The target was a glutaredoxin domain-containing protein from Digenea, possibly just one domain of it: MRTADFIEAKLKQRPVLLISKEGCPVCKAIEGILSNYKLNSKRPDNYEVLYIESRKDCGVIETYLWHKLIYRNRQVPHLFVDGSHVGGAKEIQLLHDSGNLGPILQNAGKKYVPLLKPALKGSCY

The starting binder was this nanobody, numbered sequentially along its chain: QLQLVESGGGLVQAGGSMRLSCAASRNIINWEMGWHRQAPGKQRELVAKITAVIIAYADSVKGRFTISRDNTKNTVYLQMNSLKVEDTAVYYCAASRFAYPKKYWGQGTQVTVSS

Modelled complex:
């Protein structure tokens, strides 16, 4: 079993994927932030948290991510939307606080999913 | 299907500035966007890449070039300052997603820096 194939399959299967660890307080804080967006309310498989700490290939997953990410950061969590890396804890928190995380998540999976109101107006850059 | 169209290239004197634009045919909010360049006889090389908030630059352009995006206009920009003759190349806009090997390219725009 190749770790890269497994991760890429998960990324293609789940519109929103958070790579996380159960025993990571920062990861749990980010999971709490994401819970505000009710990502599975319309489709129960829209959002998955992939816990890696108990996996046999945990270190291989972290090494794969570190080498492939634009920003060499092996620390969980890592958020992916529609197969694109959004960021780690700092970036997710920044997007949430600025109102820019909602529009990213609303576009996940389907281009026709209604967006109540884009929160991009007035954001930095 | 995603189409990309670059604009803003041309001739500029060394030390000058230029801004490139890349218009996408659809919403790019969840896409990884970037600029690459190819000088005559050289391989195409990454210049700058941007995700939602993460930005990376080639070492040769750090401090001189700035990538940005305007998701409301589905447009990516490359601001190029302190231009050097070695920046002369065709500049290509690119779009990709981490999980997929396919990369989408524009047709390119020529940037020529004269001394």

All structures and effects on binding here were computed, not measured, and may be mistaken.

The first design made two swaps in the nanobody's CDR1 loop, Asn27Leu and Glu32Asn. Asn27 had formed a hydrogen bond with the target's Asn107, and Glu32 with the backbone of its His85. The predicted effect was strongly negative. No reliable binding arrangement emerged, so there were no new contacts to inspect. Leucine's side chain cannot hydrogen bond and asparagine is shorter than glutamate, so either swap could have contributed. The starting nanobody remained the parent, the best design so far and the basis for the next.

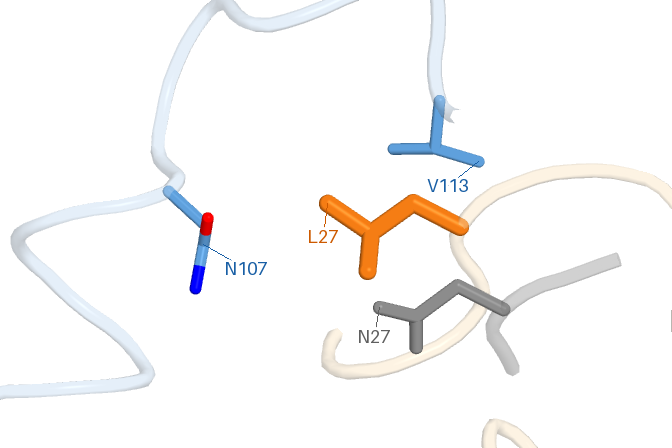
The binder's Asn27Leu swap, with the old side chain in gray, the new one in orange, and target residues Asn107 and Val113 in blue. Here and below, any dashes link polar atoms that lie close in one sampled model; the text follows the consensus of the predictions, so the two can differ.

Next came Thr51Asn and Val53Ile, in CDR2. Thr51 had only grazed the target's Ile70, His85 and Val86, while Val53 rested against Glu91 and Leu95 on a target helix. This design scored above the parent, and both swaps were carried forward. Asn51 now lay against Ile70 and hydrogen bonded to the His85 backbone, and the longer Ile53 also reached the target's Leu94. Meanwhile the binder's Glu32 lost its own bond to His85, and its Ala56 loosened from Ile70. A new polar anchor and fuller hydrophobic contact plausibly outweighed those losses, though their shares could not be separated.

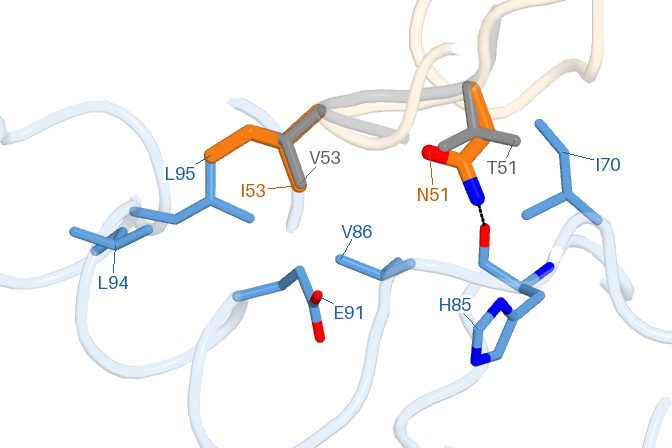
The binder's Val53Ile and Thr51Asn, with target residues Ile70, His85, Val86, Glu91, Leu94 and Leu95.

In CDR3, Phe98Leu replaced a ring that had nestled among the target's Leu11, Tyr64, Lys68, Leu69 and Phe80, while the residue's backbone hydrogen bonded to Lys68 and Gly83. The swap was predicted to be helpful and became part of the parent. Leu98 kept its packing with Tyr64 and Lys68 and its backbone bond to Gly83, but gave up the rest. The contacts alone did not explain the gain. Perhaps the smaller, more flexible side chain was easier to accommodate.

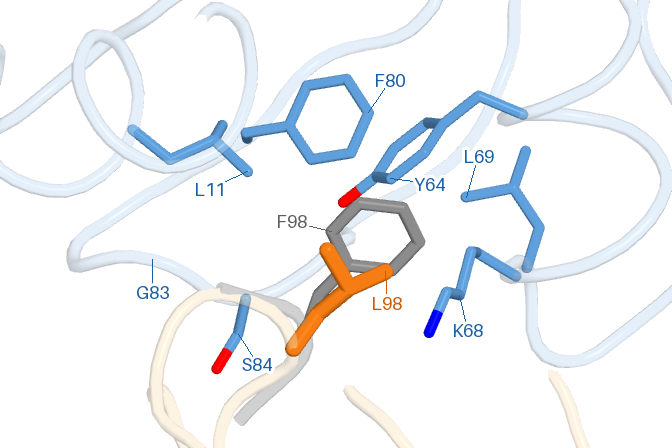
The binder's Phe98Leu, with target residues including Leu11, Tyr64, Lys68, Leu69, Phe80 and Gly83.

Asn30Gly was then paired with Ile50Phe. In CDR1, Asn30 had touched the target's Val81 and hydrogen bonded to Asp82 and, through its backbone, Ser84. In CDR2, Ile50 had just brushed the target's Ile70. The pair scored far below the parent and was dropped. The complex could not be modelled with confidence. Glycine may have removed an anchor and loosened the loop, or phenylalanine may have crowded the nanobody's own structure.

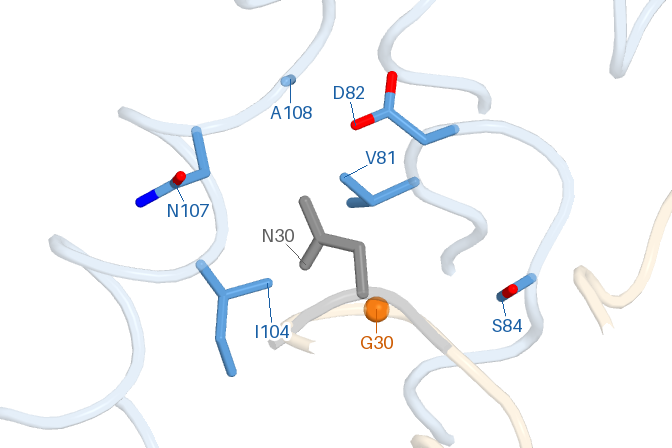
The binder's Asn30Gly, laid onto the parent's pose, with target residues including Val81, Asp82, Ser84 and Ile104.

Ala56Asp put a negative charge on a CDR2 residue that had made only glancing contact with the target's Ile70. It was predicted to be harmless, scoring about level with the parent, and was not kept. Aspartate touched Ile70 just as lightly, which suggested a position at the rim of the interface with room for a small charged group.

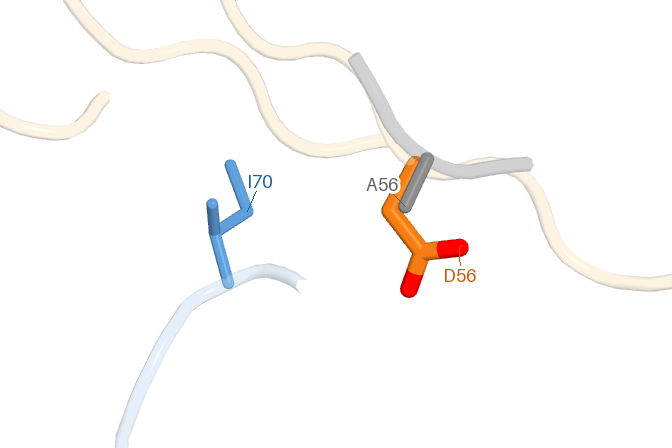
The binder's Ala56Asp, with the target's Ile70.

Another design combined Arg97Lys with Leu98Phe in CDR3. Arg97 had skimmed the target's Asp82, Gly83 and Ser84, and Leu98 had leaned on Tyr64 and Lys68 while bonding backbone to backbone with Gly83. The predicted effect was large and negative, so the parent stood. Yet Lys97 gained a hydrogen bond to the Asp82 backbone, and Phe98 recovered its broad contacts, including the target's Leu11, Leu69 and Phe80. More contact again failed to mean a better prediction. The ring probably carried some of the cost, and lysine may have added to it.

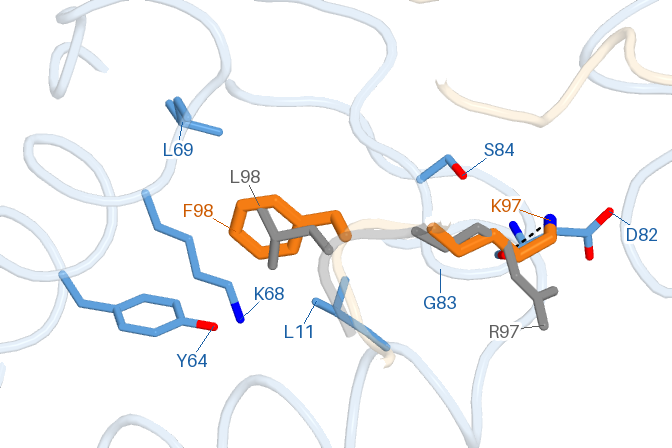
The binder's Leu98Phe and Arg97Lys, with target residues including Leu11, Tyr64, Lys68, Asp82 and Gly83.

Arg97Lys appeared again, now with Asn51Arg. Arg97 had lain loosely by the target's Asp82 loop, whereas Asn51 had pressed on Ile70 and bonded to the His85 backbone. Together the swaps were predicted to be very harmful, and neither was retained. No dependable pose was found. Arginine is much longer than asparagine and would probably struggle to reproduce a close bond to that target strand, although it was not tested alone.

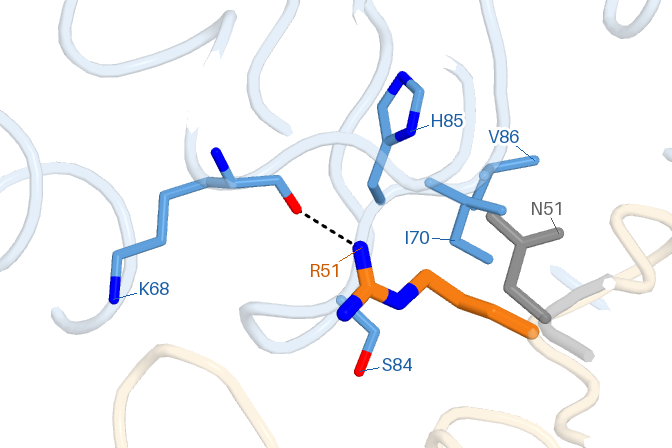
The binder's Asn51Arg, with target residues Lys68, Ile70, Ser84, His85 and Val86.

Ile54Met and Ala99Asn changed CDR2 and CDR3 together. Ile54 had sat against the target's Ile70, Tyr71 and Glu91. Ala99 had fitted against its Leu11, Lys12 and Gly83, sharing a backbone hydrogen bond with that glycine. Scoring far below the parent, the design was set aside. Its placement on the target was uncertain. Flexible methionine may have filled the space less well than branched isoleucine, or asparagine may have been too big where the backbones met.

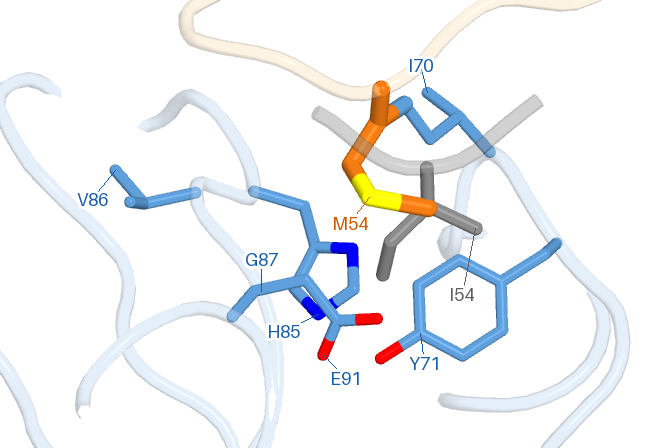
The binder's Ile54Met, with target residues including Ile70, Tyr71 and Glu91.

The neighboring swaps Leu98Phe and Ala99Asp followed. Both old residues had bonded to the backbone of the target's Gly83, with Leu98 contacting Tyr64 and Lys68, and Ala99 contacting Leu11 and Lys12. The predicted effect was sharply negative, leaving the parent unchanged. There was no trustworthy complex to examine. Phenylalanine had already fared worse than leucine here, and aspartate might have added the cost of burying a charge beside Leu11.

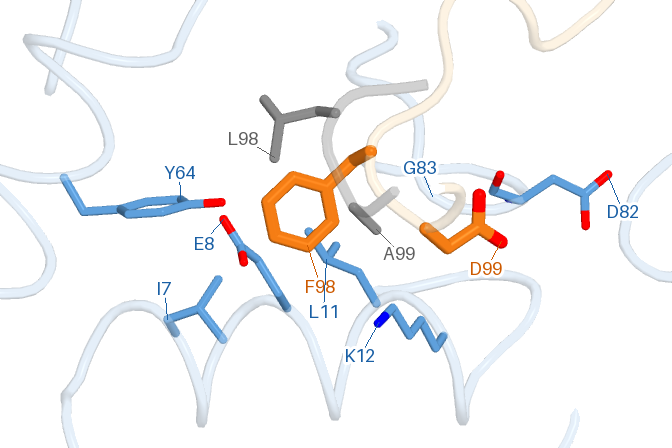
The binder's Leu98Phe and Ala99Asp, laid onto the parent's pose, with target residues including Glu8, Leu11, Lys12, Tyr64 and Gly83.

Asn51Val with Leu98Asn made a polar position hydrophobic and a hydrophobic one polar. Asn51 had engaged the target's Ile70 and His85 backbone, and Leu98 its Tyr64, Lys68 and Gly83. This design scored far below the parent and went no further. It yielded no convincing pose. Valine cannot offer a side-chain hydrogen bond, and asparagine is a poor match for an aromatic ring and lysine's carbon chain, so both swaps were plausible causes.

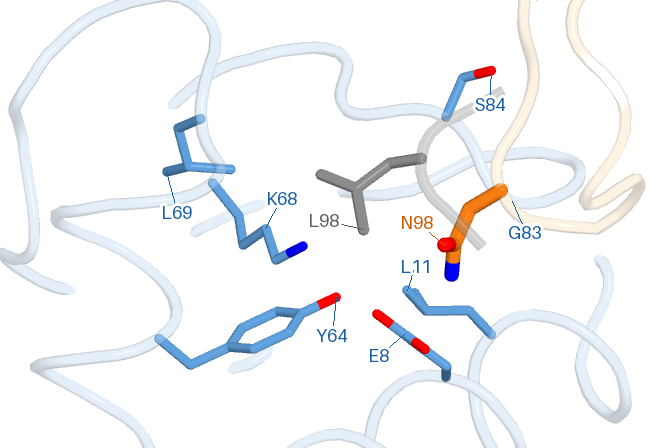
The binder's Leu98Asn, laid onto the parent's pose, with target residues including Leu11, Tyr64, Lys68 and Gly83.

Within CDR2, Asn51Arg was combined with Ala56Asp. Both old residues had met the target's Ile70, Ala56 faintly and Asn51 firmly, with the latter also bonding to His85. The combination was predicted to be severely harmful and was discarded. The nanobody could not be placed reliably. Since Ala56Asp alone had been neutral, arginine was the likely cause, perhaps because its bulk did not fit beside the target strand.

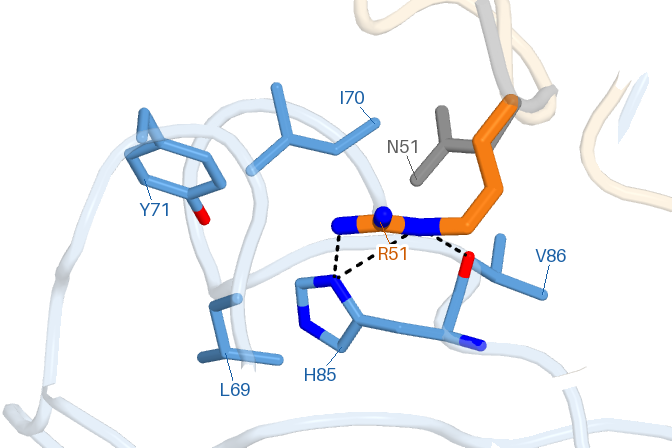
The binder's Asn51Arg, with target residues Leu69, Ile70, Tyr71, His85 and Val86.

Then came Asn51Gly and Leu98Phe, removing the side chain that had met the target's Ile70 and His85 and enlarging the one against its Tyr64 and Lys68. The design scored below the parent, which stayed in place. Gly51 lost the hydrogen bond and scarcely reached Ile70, while Phe98 spread onto the target's Leu11, Leu69 and Phe80. The binder's Ala52 gained contact with target Val86, and its Ala99 lost target Lys12. The ring alone might have accounted for the decline, so the cost of glycine remained unclear.

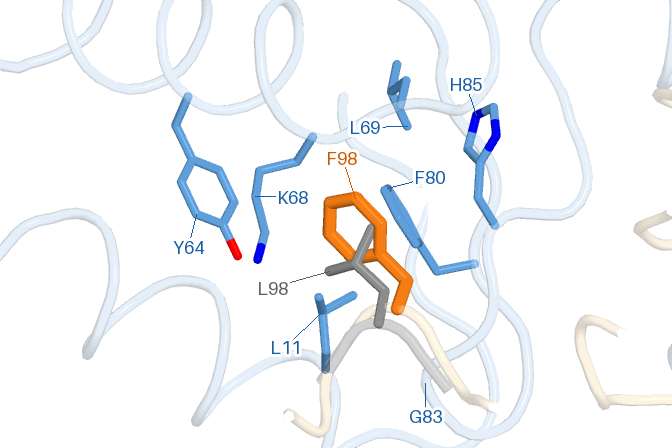
The binder's Leu98Phe, with target residues including Leu11, Tyr64, Lys68, Leu69 and Phe80.

Arg26Phe, in CDR1, was tried alongside Ala56Asp. Arg26 had made no lasting contact with the target, and Ala56 had only brushed its Ile70. The predicted effect was positive, and the design became the parent with both swaps. Phe26 lightly touched the target's Val113, and Asp56 remained at the edge of Ile70. Because Ala56Asp alone had changed little, the gain probably came from Arg26Phe. So faint a hydrophobic contact hardly explained it, and a change in loop shape or charge may have mattered too.

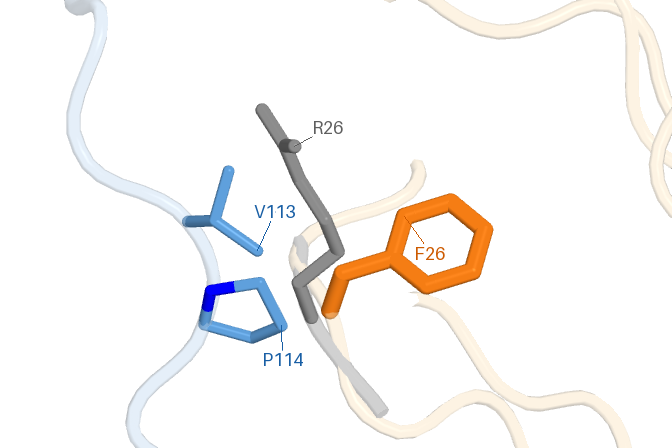
The binder's Arg26Phe, with target residues Val113 and Pro114.

On this parent, Asn51Lys and Ala99Lys introduced positive charges. Asn51 had held the target's Ile70 and His85 backbone, and Ala99 had tucked against its Leu11, Lys12 and Gly83. The swaps were predicted to be highly harmful and were left behind. No credible binding mode appeared. Both positions lay close to target backbone, where long side chains may not have fitted, and Lys99 might also have been repelled by Lys12.

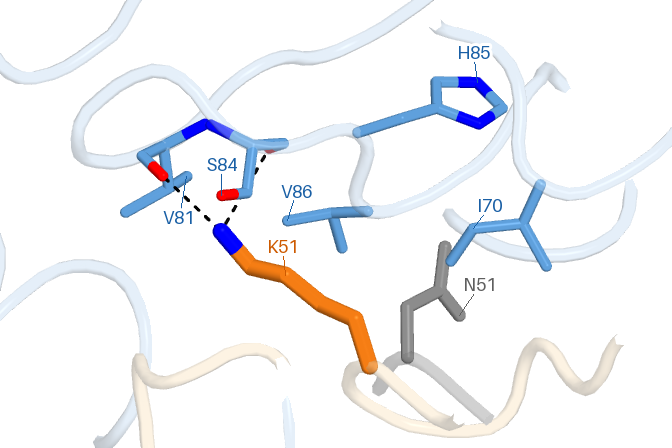
The binder's Asn51Lys, with target residues Ile70, Val81, Ser84, His85 and Val86.

Glu32His and Arg97Asn came next. In the parent, Glu32 only skirted the target's Ile70 and Ser84, while Arg97 by now hydrogen bonded to the backbone of its Asp82. The design scored far below that parent and was not adopted. Its pose was unresolved. Asparagine may have been too short to reach Asp82, or the histidine ring may have disturbed its neighbors, and the pairing could not tell these apart.

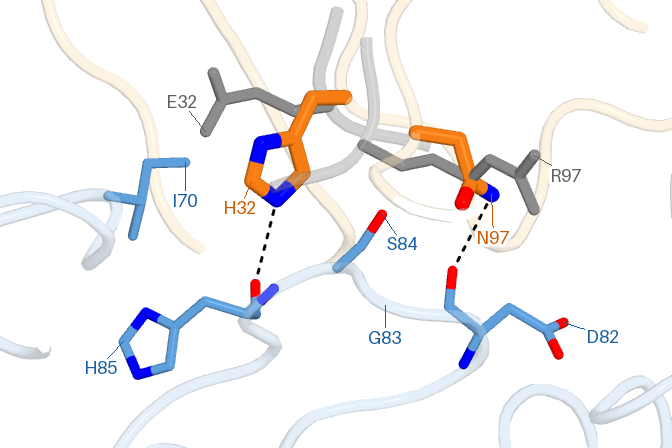
The binder's Arg97Asn and Glu32His, with target residues Ile70, Asp82, Gly83, Ser84 and His85.

Back in CDR2, Ile53Tyr was joined by Asp56Leu. Ile53 had lain along the target helix at Glu91, Leu94 and Leu95, and Asp56 had grazed the target's Ile70. A strongly negative predicted effect meant that neither swap was kept. The modelling settled on no clear complex. A patch that accepted valine and isoleucine may have been too tight for tyrosine, though an exposed leucine at position 56 could also have hurt.

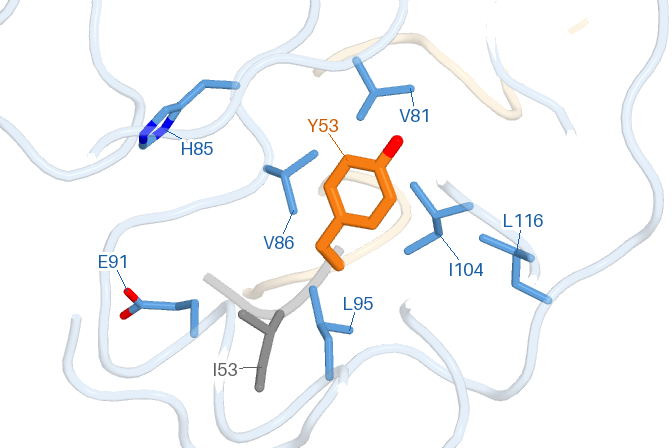
The binder's Ile53Tyr, with target residues including Val86, Glu91, Leu95 and Ile104.

Asn30Ile and Tyr100Leu placed aliphatic side chains in CDR1 and CDR3. Asn30 had contacted the target's Val81 and hydrogen bonded with Asp82, Ser84 and the Ile104 backbone, while Tyr100 had rested on the target's Lys12. This pair was predicted to be very harmful, and the parent was retained. New contacts could not be assigned with confidence. Isoleucine could not have preserved asparagine's side-chain bonds, a plausible cause, but losing the tyrosine may also have counted.

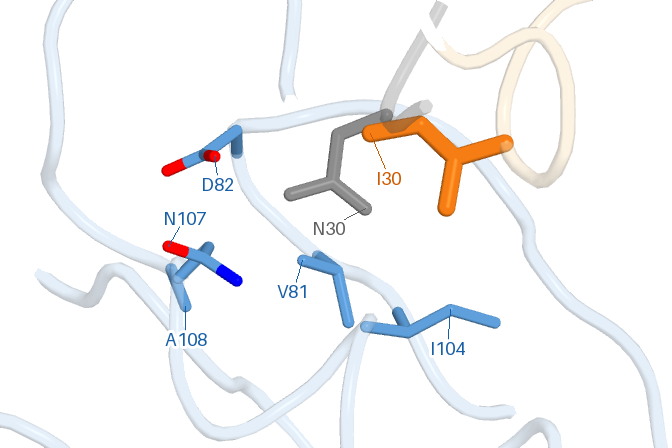
The binder's Asn30Ile, with target residues Val81, Asp82, Ile104, Asn107 and Ala108.

Glu32Tyr, on its own, replaced the CDR1 glutamate that had lightly touched the target's Ile70 and Ser84. It scored below the parent and was not taken up. Tyr32 packed against the target's Ile70, Ser84 and His85 and bonded to the His85 backbone, and the binder's Asn51 gained a bond to the backbone of target Val86. These added contacts did not explain the decline. Crowding by the ring, or loss of the negative charge, may have outweighed them.

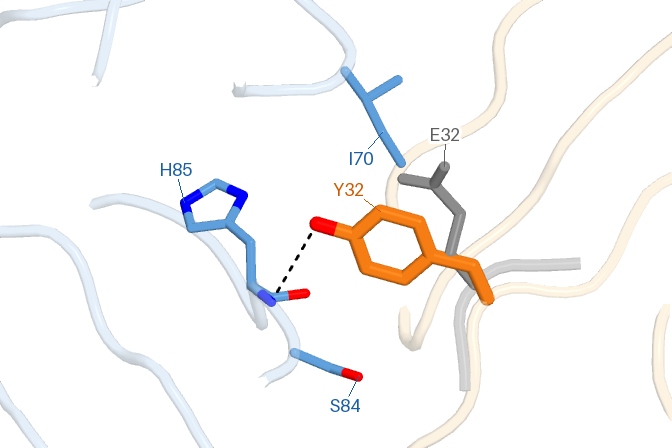
The binder's Glu32Tyr, with target residues Ile70, Ser84 and His85.

The best design overall carried Arg26Phe, Thr51Asn, Val53Ile, Ala56Asp and Phe98Leu. It scored far above the starting nanobody, and its interface was predicted with confidence. Its sequence was: QLQLVESGGGLVQAGGSMRLSCAASFNIINWEMGWHRQAPGKQRELVAKINAIIIDYADSVKGRFTISRDNTKNTVYLQMNSLKVEDTAVYYCAASRLAYPKKYWGQGTQVTVSS

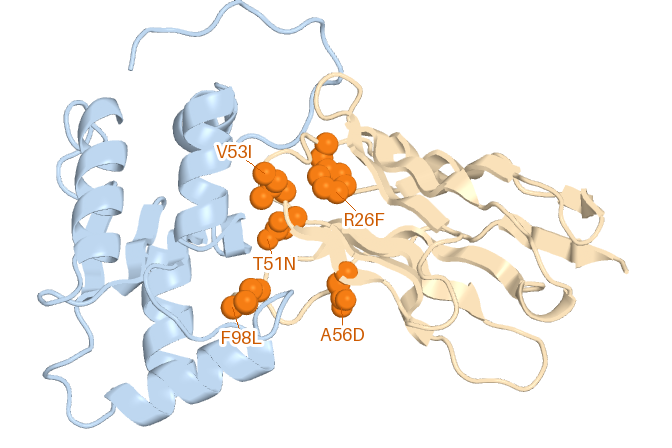
The whole final complex, with the target in pale blue, the binder in pale orange, and side chains that differ from the start as orange spheres.

What, then, did this target want? The predictions favored hydrogen bonds along its stretch from Asp82 to His85, flanked by medium-sized hydrophobic side chains. On the binder, that meant asparagine at positions 30 and 51, arginine at 97, and leucine at 98 and a small alanine at 99 with their backbones bonded to target Gly83. Around them, the binder's Ile29 covered the target's Pro103, Ile104 and Asn107, and its Ile53 covered the helix at Leu94 and Leu95. Its Lys49 and Ile54 met target Ile70, and its Tyr100 met target Lys12. At the rim, phenylalanine appeared useful at binder position 26, and aspartate was tolerated at 56.

The clearest things to avoid in the binder were phenylalanine at 98, tyrosine at 32 and a long, positive side chain at 51. The predictions also went against replacing Asn30, enlarging Ala99 or putting tyrosine at 53, though only in paired swaps. Throughout, they favored compact side chains that left the backbone bonds in place over large rings that simply touched more of the target.